Client: The target is the flagellar export chaperone FliS from Bacillaceae: MIYQKTPQQITALLYEAGLNQFDQAETFLKKGNFAEANRAMQKINDITERLGAGLNYEAGIIADQLDHVYNFIADTVIEANLHKDAKRLADAKRLFQTIADAWNEALKHAPSKPAPRRQNAYEQNVFVEEQPKNTLETGK

The starting antibody Fv is: VH: QVQLQESGPGLVKPSQTLSLTCSFSGFSLSTSGMGVGWIRQPSGKGLEWLAHIYSDRPNSYNPSLKSRLTISKDTSKNQVSLKITSVTAADTAVYFCARVYNTLSGIDSWGQGTLVTVSS VL: DIQMTQSTSSLSASVGDRVTITCRASQSILILLNWYQQKPGKAVKLLIYWASSLQSGVPSRFSGSGSGTDYTLTISSLQQEDFATYFCQQASSRSWTFGQGTKLEIK

Folding the sequences together gives this model.
């Protein structure tokens, strides 16, 4: 637990943890270790639930878009676990990885923005999404 | 084998309500995340999404048309209906229904479409 | 509302050509981009889902790429049956939007 990290950096750690659990789940499914695959997929859904619970819906369409995608990931992982379906798990991982990559890229360029749009969807009590961090600094 | 078929009036007078029915087979609206969507295409123009209805989540509507659209289902009959109120010539189009799974999936099963003309 | 732009409304090409059709989203759509083929008198056909996954039964000469806001559909060696209109569509929000379409015509 890292108390000095920003909410955006904590979100990046959740993505990293989730991807690690996806990798473990895929490995266990391939080996036929369904007990461990089930455990890893349950952790994926716990992490996805935490990501969804942290959304700031006042951030507009980006928050709604991410909620929609997280629900899809959760449902797909549940179906993959029920049927031991590696293809569904890989589909969910690919989407999760894409979001994680976009988030980590935004952290490199602007500590408060995960997307090219206005504002970070995970900022608590966030201003309505109109501007990226660089917009707040215009005129300098 | 998934199949969908649209049925509609063919001709509707301006200001009336357009009613469309999608009859489908090969899947059920009792399945979690399963749904049916409506898309239309005016002659020589692009595709416009209208609405989705799902087994287990709220309906979604195209925001620019939402006040005129009502989507409903009859799960036991494998049917979905769409109503568009107060039609004008701009509502003349081919109307398609399609299977939708969790809205993020590609639309892999489309009906053949039914032409609706709005004319006096 | 996420706008999808296909900047080219019409393309002329010959059988055997390599063809690229582009699509741009007004914001990131997280690879949730689908490609459709439409021919007169035929049902709309899904070609590519999630930017690059080939739908079952679609010939391997079709491929897709892209992420974020910029996406492409490529036909590596154009066949007679590929002359059609191609639409992109975003599925990243609950409100689907389609590109305007790109009509591929015989040269």
């Amino acid at each position: 637990m890292i108390y000095q990290k920003t909410p955006q950096q904590i979100t990046a750690l959740l993505y990293e943890a989730g991807l690690n659990q996806f990798d473990q789940a895929e490995t266990f499914l391939k080996k036929g270790n369904f007990a461990e695959a089930n455990r890893a997929m349950q952790k994926i859904n716990d992490i996805t639930e935490r990501l969804g619970a942290g959304l700031n819906y006042e951030a507009g369409i980006i928050a709604d878009q991410l909620d929609h995608v997280y629900n899809f990931i959760a449902d797909t992982v549940i179906e993959a676990n029920l049927h031991k379906d590696a293809k569904r798990l890989a589909d969910a991982k690919r989407l999760f990885q894409t979001i994680a990559d976009a988030w980590n890229e935004a952290l490199k360029h602007a500590p408060s923005k995960p997307a090219p749009r206005r504002q970070n969807a995970y900022e608590q009590n966030v201003f309505v999404e109109e501007q990226p961090k660089n917009t707040l600094e215009t005129g300098k | 084998q998934v199949q969908l078929q649209e049925s509609g009036p063919g001709l509707v007078k301006p200001s009336q309500t357009l009613s469309l029915t999608c009859s489908f087979s090969g899947f059920s609206l009792s399945t979690s995340g399963m749904g049916v969507g409506w898309i239309r295409q005016p002659s020589g123009k692009g595709l416009e999404w209208l609405a989705h209805i799902y087994s287990d989540r709220p309906n979604s509507y195209n925001p620019s048309l939402k006040s005129r659209l009502t989507i409903s289902k009859d799960t036991s009959k494998n049917q979905v209906s769409l109503k568009i109120t107060s039609v004008t010539a701009a509502d003349t189009a081919v109307y398609f229904c399609a299977r939708v799974y969790n809205t993020l999936s590609g639309i892999d099963s489309w009906g053949q479409g039914t032409l609706v003309t709005v004319s006096s | 509302d996420i706008q999808m732009t296909q900047s080219t409304s019409s393309l002329s090409a010959s059988v055997g050509d390599r063809v690229t059709i582009t699509c741009r989203a007004s914001q990131s759509i997280l690879i949730l981009l689908n490609w459709y083929q439409q021919k007169p008198g035929k049902a709309v056909k899904l070609l590519i889902y999630w930017a690059s996954s080939l739908q079952s039964g679609v010939p391997s000469r079709f491929s897709g790429s892209g992420s974020g806001t910029d996406y492409t559909l490529t036909i590596s060696s154009l066949q007679q049956e590929d002359f059609a209109t191609y639409f992109c569509q975003q599925a990243s929000s609950r409100s689907w939007t389609f590109g305007q379409g790109t009509k591929l015509e015989i040269k």

Consultant: All structures and binding effects here are computed predictions, not measurements.

Client: With each chain numbered sequentially, the first round is VL L30T, in CDR-L1. What happens?

Consultant: It is predicted to destabilize the complex greatly. VL Leu30 lightly brushes target Gln65, Leu66, Val69, Leu95 and Thr98, while the threonine variant has no reliable binding pose. A shorter, more polar side chain probably suits this largely hydrophobic patch poorly.

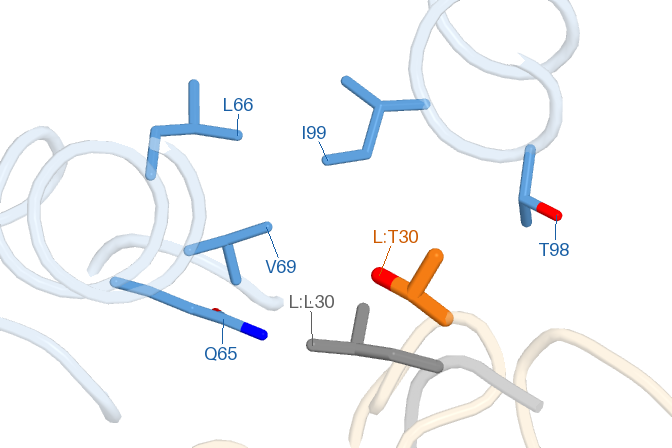
VL L30T, with the old side chain in gray, the new in orange, and target Gln65, Leu66, Val69, Thr98 and Ile99 in blue. These views use one predicted model apiece and draw its polar contacts as dashes; only those that persist from model to model count as bonds in the text.

Client: What about VH R57L, in CDR-H2?

Consultant: A large destabilization is predicted. VH Arg57 has no consistent contact with FliS, yet the variant cannot be placed with confidence. The contacts do not explain this result.

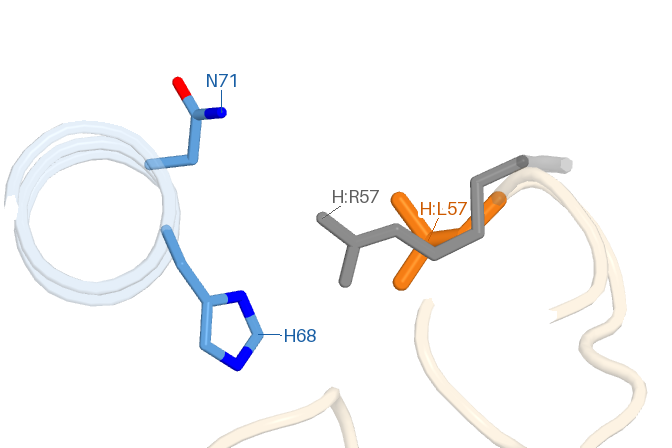
VH R57L, overlaid on the earlier pose, with target His68 and Asn71.

Client: And VL S28N with L30Q, both in CDR-L1?

Consultant: The pair is predicted to destabilize the complex severely. VL Ser28 makes a backbone hydrogen bond with target Gln65, and VL Leu30 borders the hydrophobic patch; after the swap, the binding mode is uncertain. Polarity at position 30 may again be responsible, but the mutations cannot be separated.

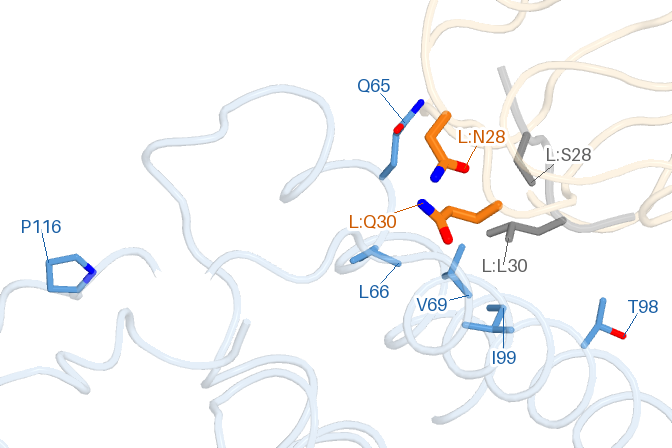
VL S28N and L30Q, with target residues including Gln65, Val69 and Ile99.

Client: How do VL I29R and L32T fare together in that loop?

Consultant: They are predicted to destabilize the complex strongly. VL Ile29 grazes target Gln65 and VL Leu32 rests against target Leu95, whereas the variant finds no convincing fit. Either a long, charged side chain distorting the loop or lost hydrophobic packing could account for it.

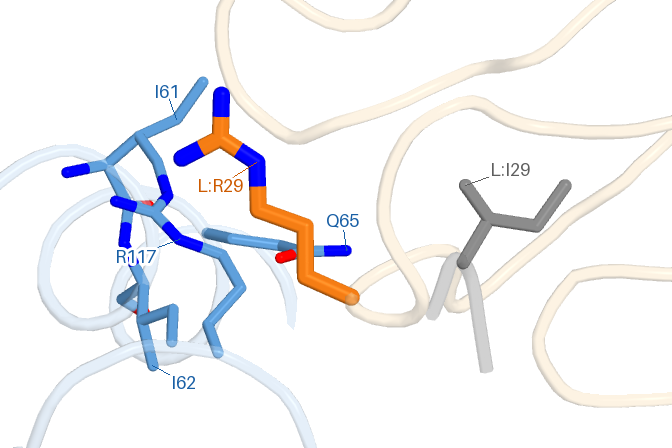
VL I29R, overlaid on the earlier pose, with target Ile61, Ile62, Gln65 and Arg117.

Client: What comes of VL S53W in CDR-L2 plus VL S92H in CDR-L3?

Consultant: The prediction is a far less stable complex. VL Ser53 hydrogen-bonds to target Arg94, and VL Ser92 both hydrogen-bonds to and presses against target Gln65. The variant has no dependable pose. Bulky rings may not fit where the serines sit, though neither mutation is tested alone.

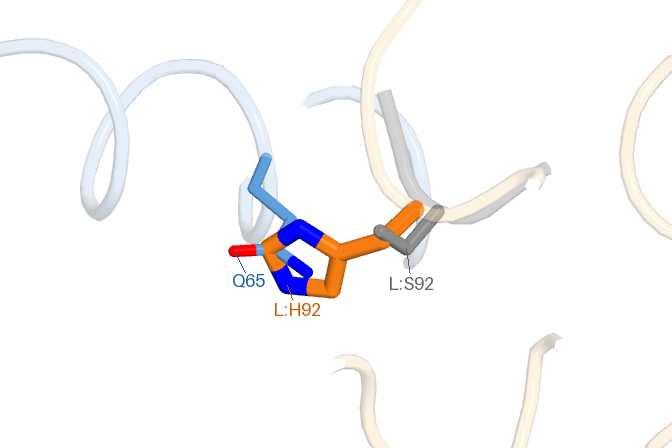
VL S92H, overlaid on the earlier pose, with target Gln65.

Client: What does VL L32M do in CDR-L1?

Consultant: Predicted stability is about unchanged, so the starting design remains the current lead. Methionine keeps leucine's contact with target Leu95 and also reaches target Phe72, while VL Ile31 gains target Leu95. However, VH Asn102 loses target Phe72, and VH Thr103 trades target His68 for Asp75 and Arg88. The gains and losses appear to cancel.

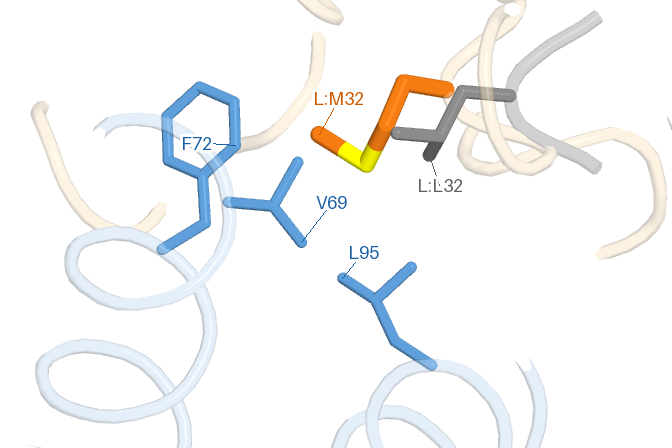
VL L32M, with target Val69, Phe72 and Leu95.

Client: And VL A91S, in CDR-L3?

Consultant: It is predicted to leave the complex about as stable and is not kept. Alanine and serine both just skim target His68. VL Trp50 gains packing against target Arg94, without evident benefit.

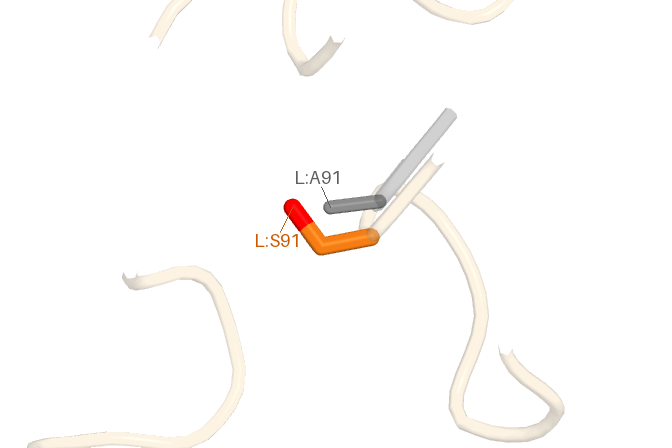
VL A91S, with no target residue close enough to be drawn.

Client: How about VL L32F, back in CDR-L1?

Consultant: This mutation is predicted to destabilize the complex. Leucine lies against target Leu95, but the phenylalanine variant cannot be positioned reliably. Since flexible methionine is tolerated, the trouble is probably the rigid ring's shape rather than its hydrophobicity.

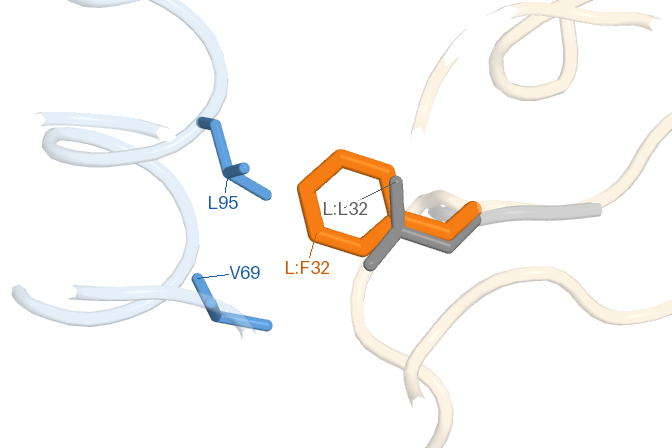
VL L32F, overlaid on the earlier pose, with target Val69 and Leu95.

Client: What happens with VL S52D, in CDR-L2?

Consultant: It is predicted to stabilize the complex, and this variant becomes the current lead. Serine's hydrogen bond to target Arg94 becomes a salt bridge, and pairing opposite charges is the likely benefit. VL Ile31 and Trp50 also gain packing against target Leu95, as does VL Ile2 against target Gln65. Hydrogen bonds from VH Thr103 to target His68 and VL Tyr49 to target Lys87 are lost.

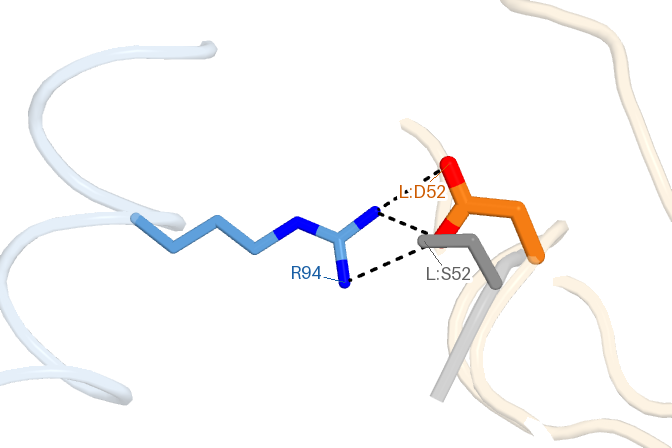
VL S52D, with target Arg94.

Client: The next round pairs VH Y54F in CDR-H2 with VH I107F in CDR-H3. What is the result?

Consultant: The predicted effect is neutral, so neither is carried forward. Neither position touches FliS consistently, before or after, which may explain the tolerance. Elsewhere, VH Tyr101 gains a hydrogen bond to target Glu79, while VL Ile2 loses target Ile61 and Gln65.

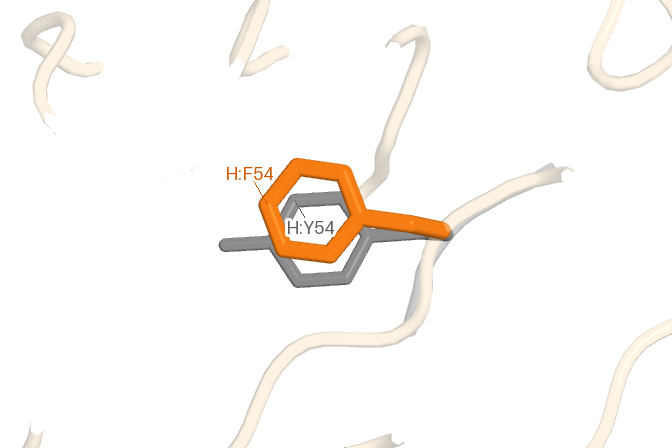
VH Y54F, with no target residue near enough to show.

Client: And VL S93P, in CDR-L3?

Consultant: Proline is predicted to destabilize the complex sharply. VL Ser93 makes only glancing contact with target Gln65 and His68, yet no trustworthy pose survives its replacement. Proline restricts the backbone and lacks an amide hydrogen, so it may misalign the neighbouring contact residues, VL Ser92 and VL Arg94.

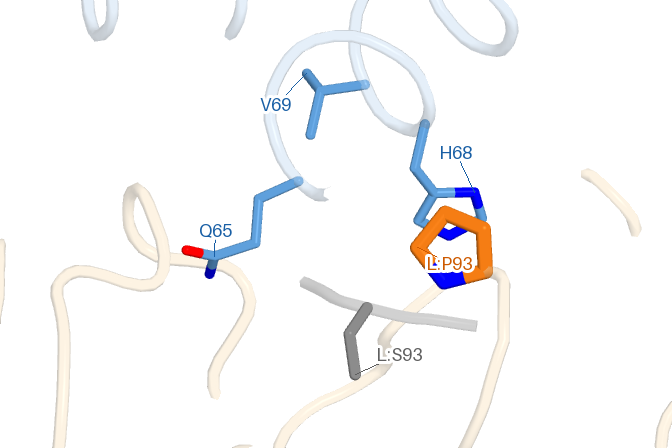
VL S93P, overlaid on the earlier pose, with target Gln65, His68 and Val69.

Client: What does VL A91S do now that the current lead carries VL S52D?

Consultant: Here it is predicted to stabilize the complex, and it joins the current lead. Position 91 still only skims target His68, and VL Ile2 loses its packing against target Gln65, so the contacts offer no explanation. The earlier neutral result suggests that this mutation's value depends on the surrounding sequence.

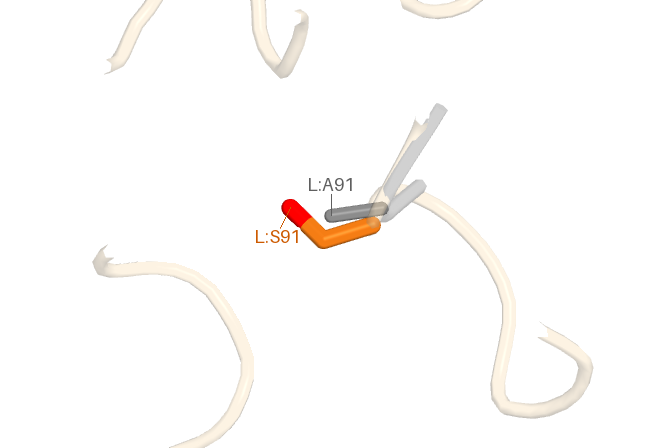
VL A91S, with no target residue within drawing range.

Client: How does VL L30D fare in CDR-L1?

Consultant: A major destabilization is predicted. In the current lead, VL Leu30 nestles against target Val69 and Ile99; with aspartate, the binding mode is unresolved. Burying a charge there is probably costly, consistent with the threonine and glutamine variants, which also replace leucine with something polar.

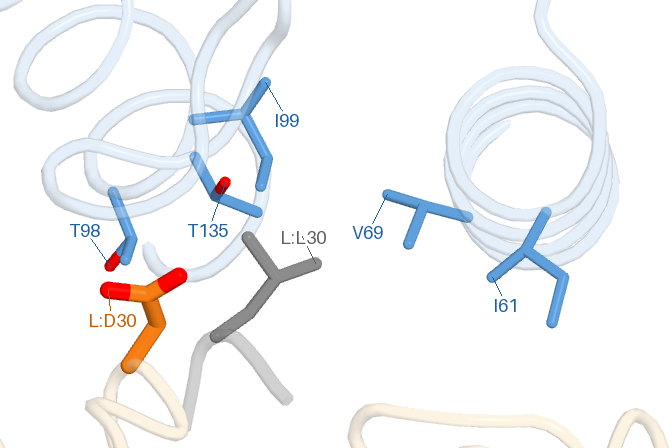
VL L30D, with target residues including Val69, Thr98 and Ile99.

Client: What about R94T in VL, within CDR-L3?

Consultant: It is predicted to destabilize the complex. VL Arg94 forms salt bridges with target Asp64 and Asp67 and leans on target His68. Threonine retains only the His68 contact, and VL Ile31 also loses target Leu95. The missing positive charge beside those acidic residues is the likeliest cause.

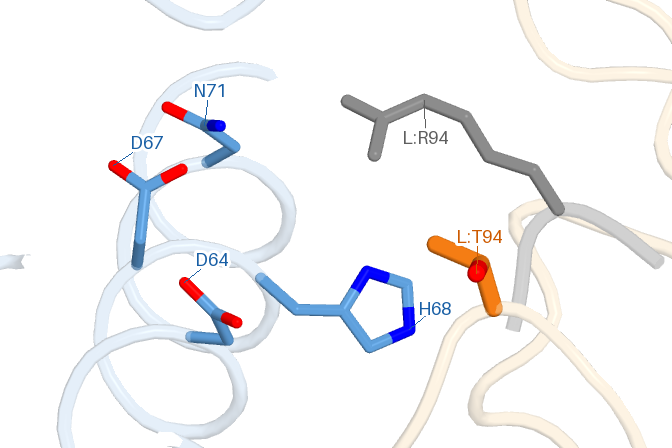
VL R94T, with target Asp64, Asp67, His68 and Asn71.

Client: And VL I29V together with I31D, in CDR-L1?

Consultant: Together they are predicted to stabilize the complex, and both enter the current lead. VL Val29 grazes target Gln65 as isoleucine does. VL Asp31 gives up isoleucine's packing against target Arg94, Leu95 and Thr98, keeping just a faint touch on Thr98.

Elsewhere, VL Leu30 gains target Gln65, VH Thr103 gains target Phe72, and VH Leu104 trades target His68 for Asp91. VL Trp50 loses target Phe72, and VL Ser53 loses its hydrogen bond to target Arg94. Aspartate might suit that arginine's nearby charge, but it forms no salt bridge, and neither mutation can be credited alone.

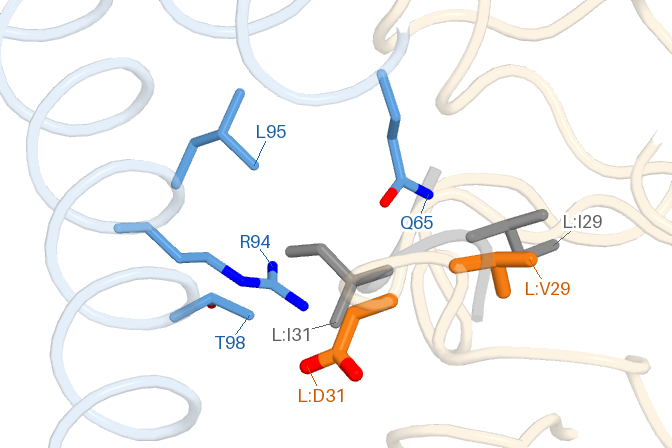
VL I29V and I31D, with target Gln65, Arg94, Leu95 and Thr98.

Client: What does VL V29H do in the same loop?

Consultant: It is predicted to destabilize the complex greatly, so valine stays. VL Val29 hardly reaches target Gln65, yet the histidine variant lacks a credible pose. This position may support the loop's shape, which would fit the poor showing of both variants with a larger, polar residue here.

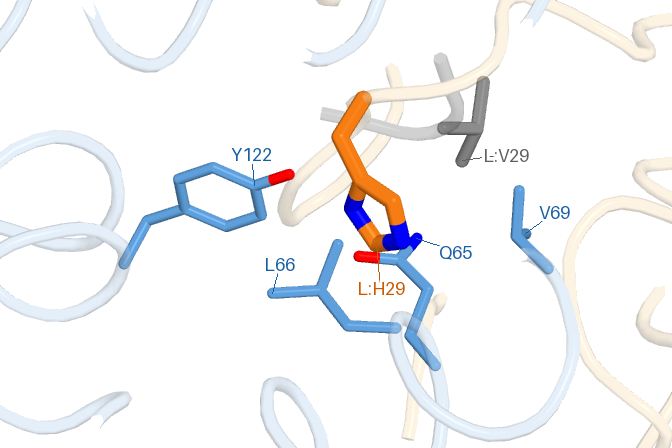
VL V29H, overlaid on the earlier pose, with target Gln65, Leu66, Val69 and Tyr122.

Client: Which design is best overall?

Consultant: The one carrying VL I29V, I31D, S52D and A91S. It is predicted to form a far more stable complex than the starting design, with a confidently modelled interface. Its sequence is: VH: QVQLQESGPGLVKPSQTLSLTCSFSGFSLSTSGMGVGWIRQPSGKGLEWLAHIYSDRPNSYNPSLKSRLTISKDTSKNQVSLKITSVTAADTAVYFCARVYNTLSGIDSWGQGTLVTVSS VL: DIQMTQSTSSLSASVGDRVTITCRASQSVLDLLNWYQQKPGKAVKLLIYWADSLQSGVPSRFSGSGSGTDYTLTISSLQQEDFATYFCQQSSSRSWTFGQGTKLEIK

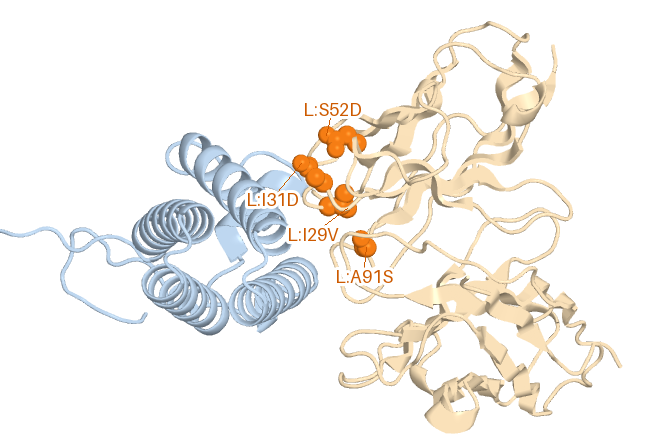
The whole final complex, with the target in pale blue, the binder in pale orange and the side chains that differ from the start as orange spheres.

Client: So what does FliS want from a binder?

Consultant: The predictions favor hydrophobic packing against its helices, flanked by complementary charges. VL Leu30 meets target Gln65 and Ile99, and VL Leu32 meets target Leu95, where methionine also serves. VH Asn102, Thr103 and Leu104 cover target Phe72, while VL Trp50 lies against target Asp91 and Arg94.

For charge, they favor an acidic residue at VL 52 facing target Arg94, and arginine at VL 94 facing target Asp67. VL Gln27, Ser28 and Ser92 hold target Gln65 through hydrogen bonds. Serine at VL 91 helps once VL Asp52 is present, and VL Val29 and Asp31 are supported only as a pair.

They argue against polar residues at VL 30, large polar ones at VL 29, phenylalanine at VL 32, proline at VL 93, and bulky rings at VL 53 and 92 together. They also disfavor leucine in place of VH Arg57, a reminder that a residue with little target contact is not necessarily free to change.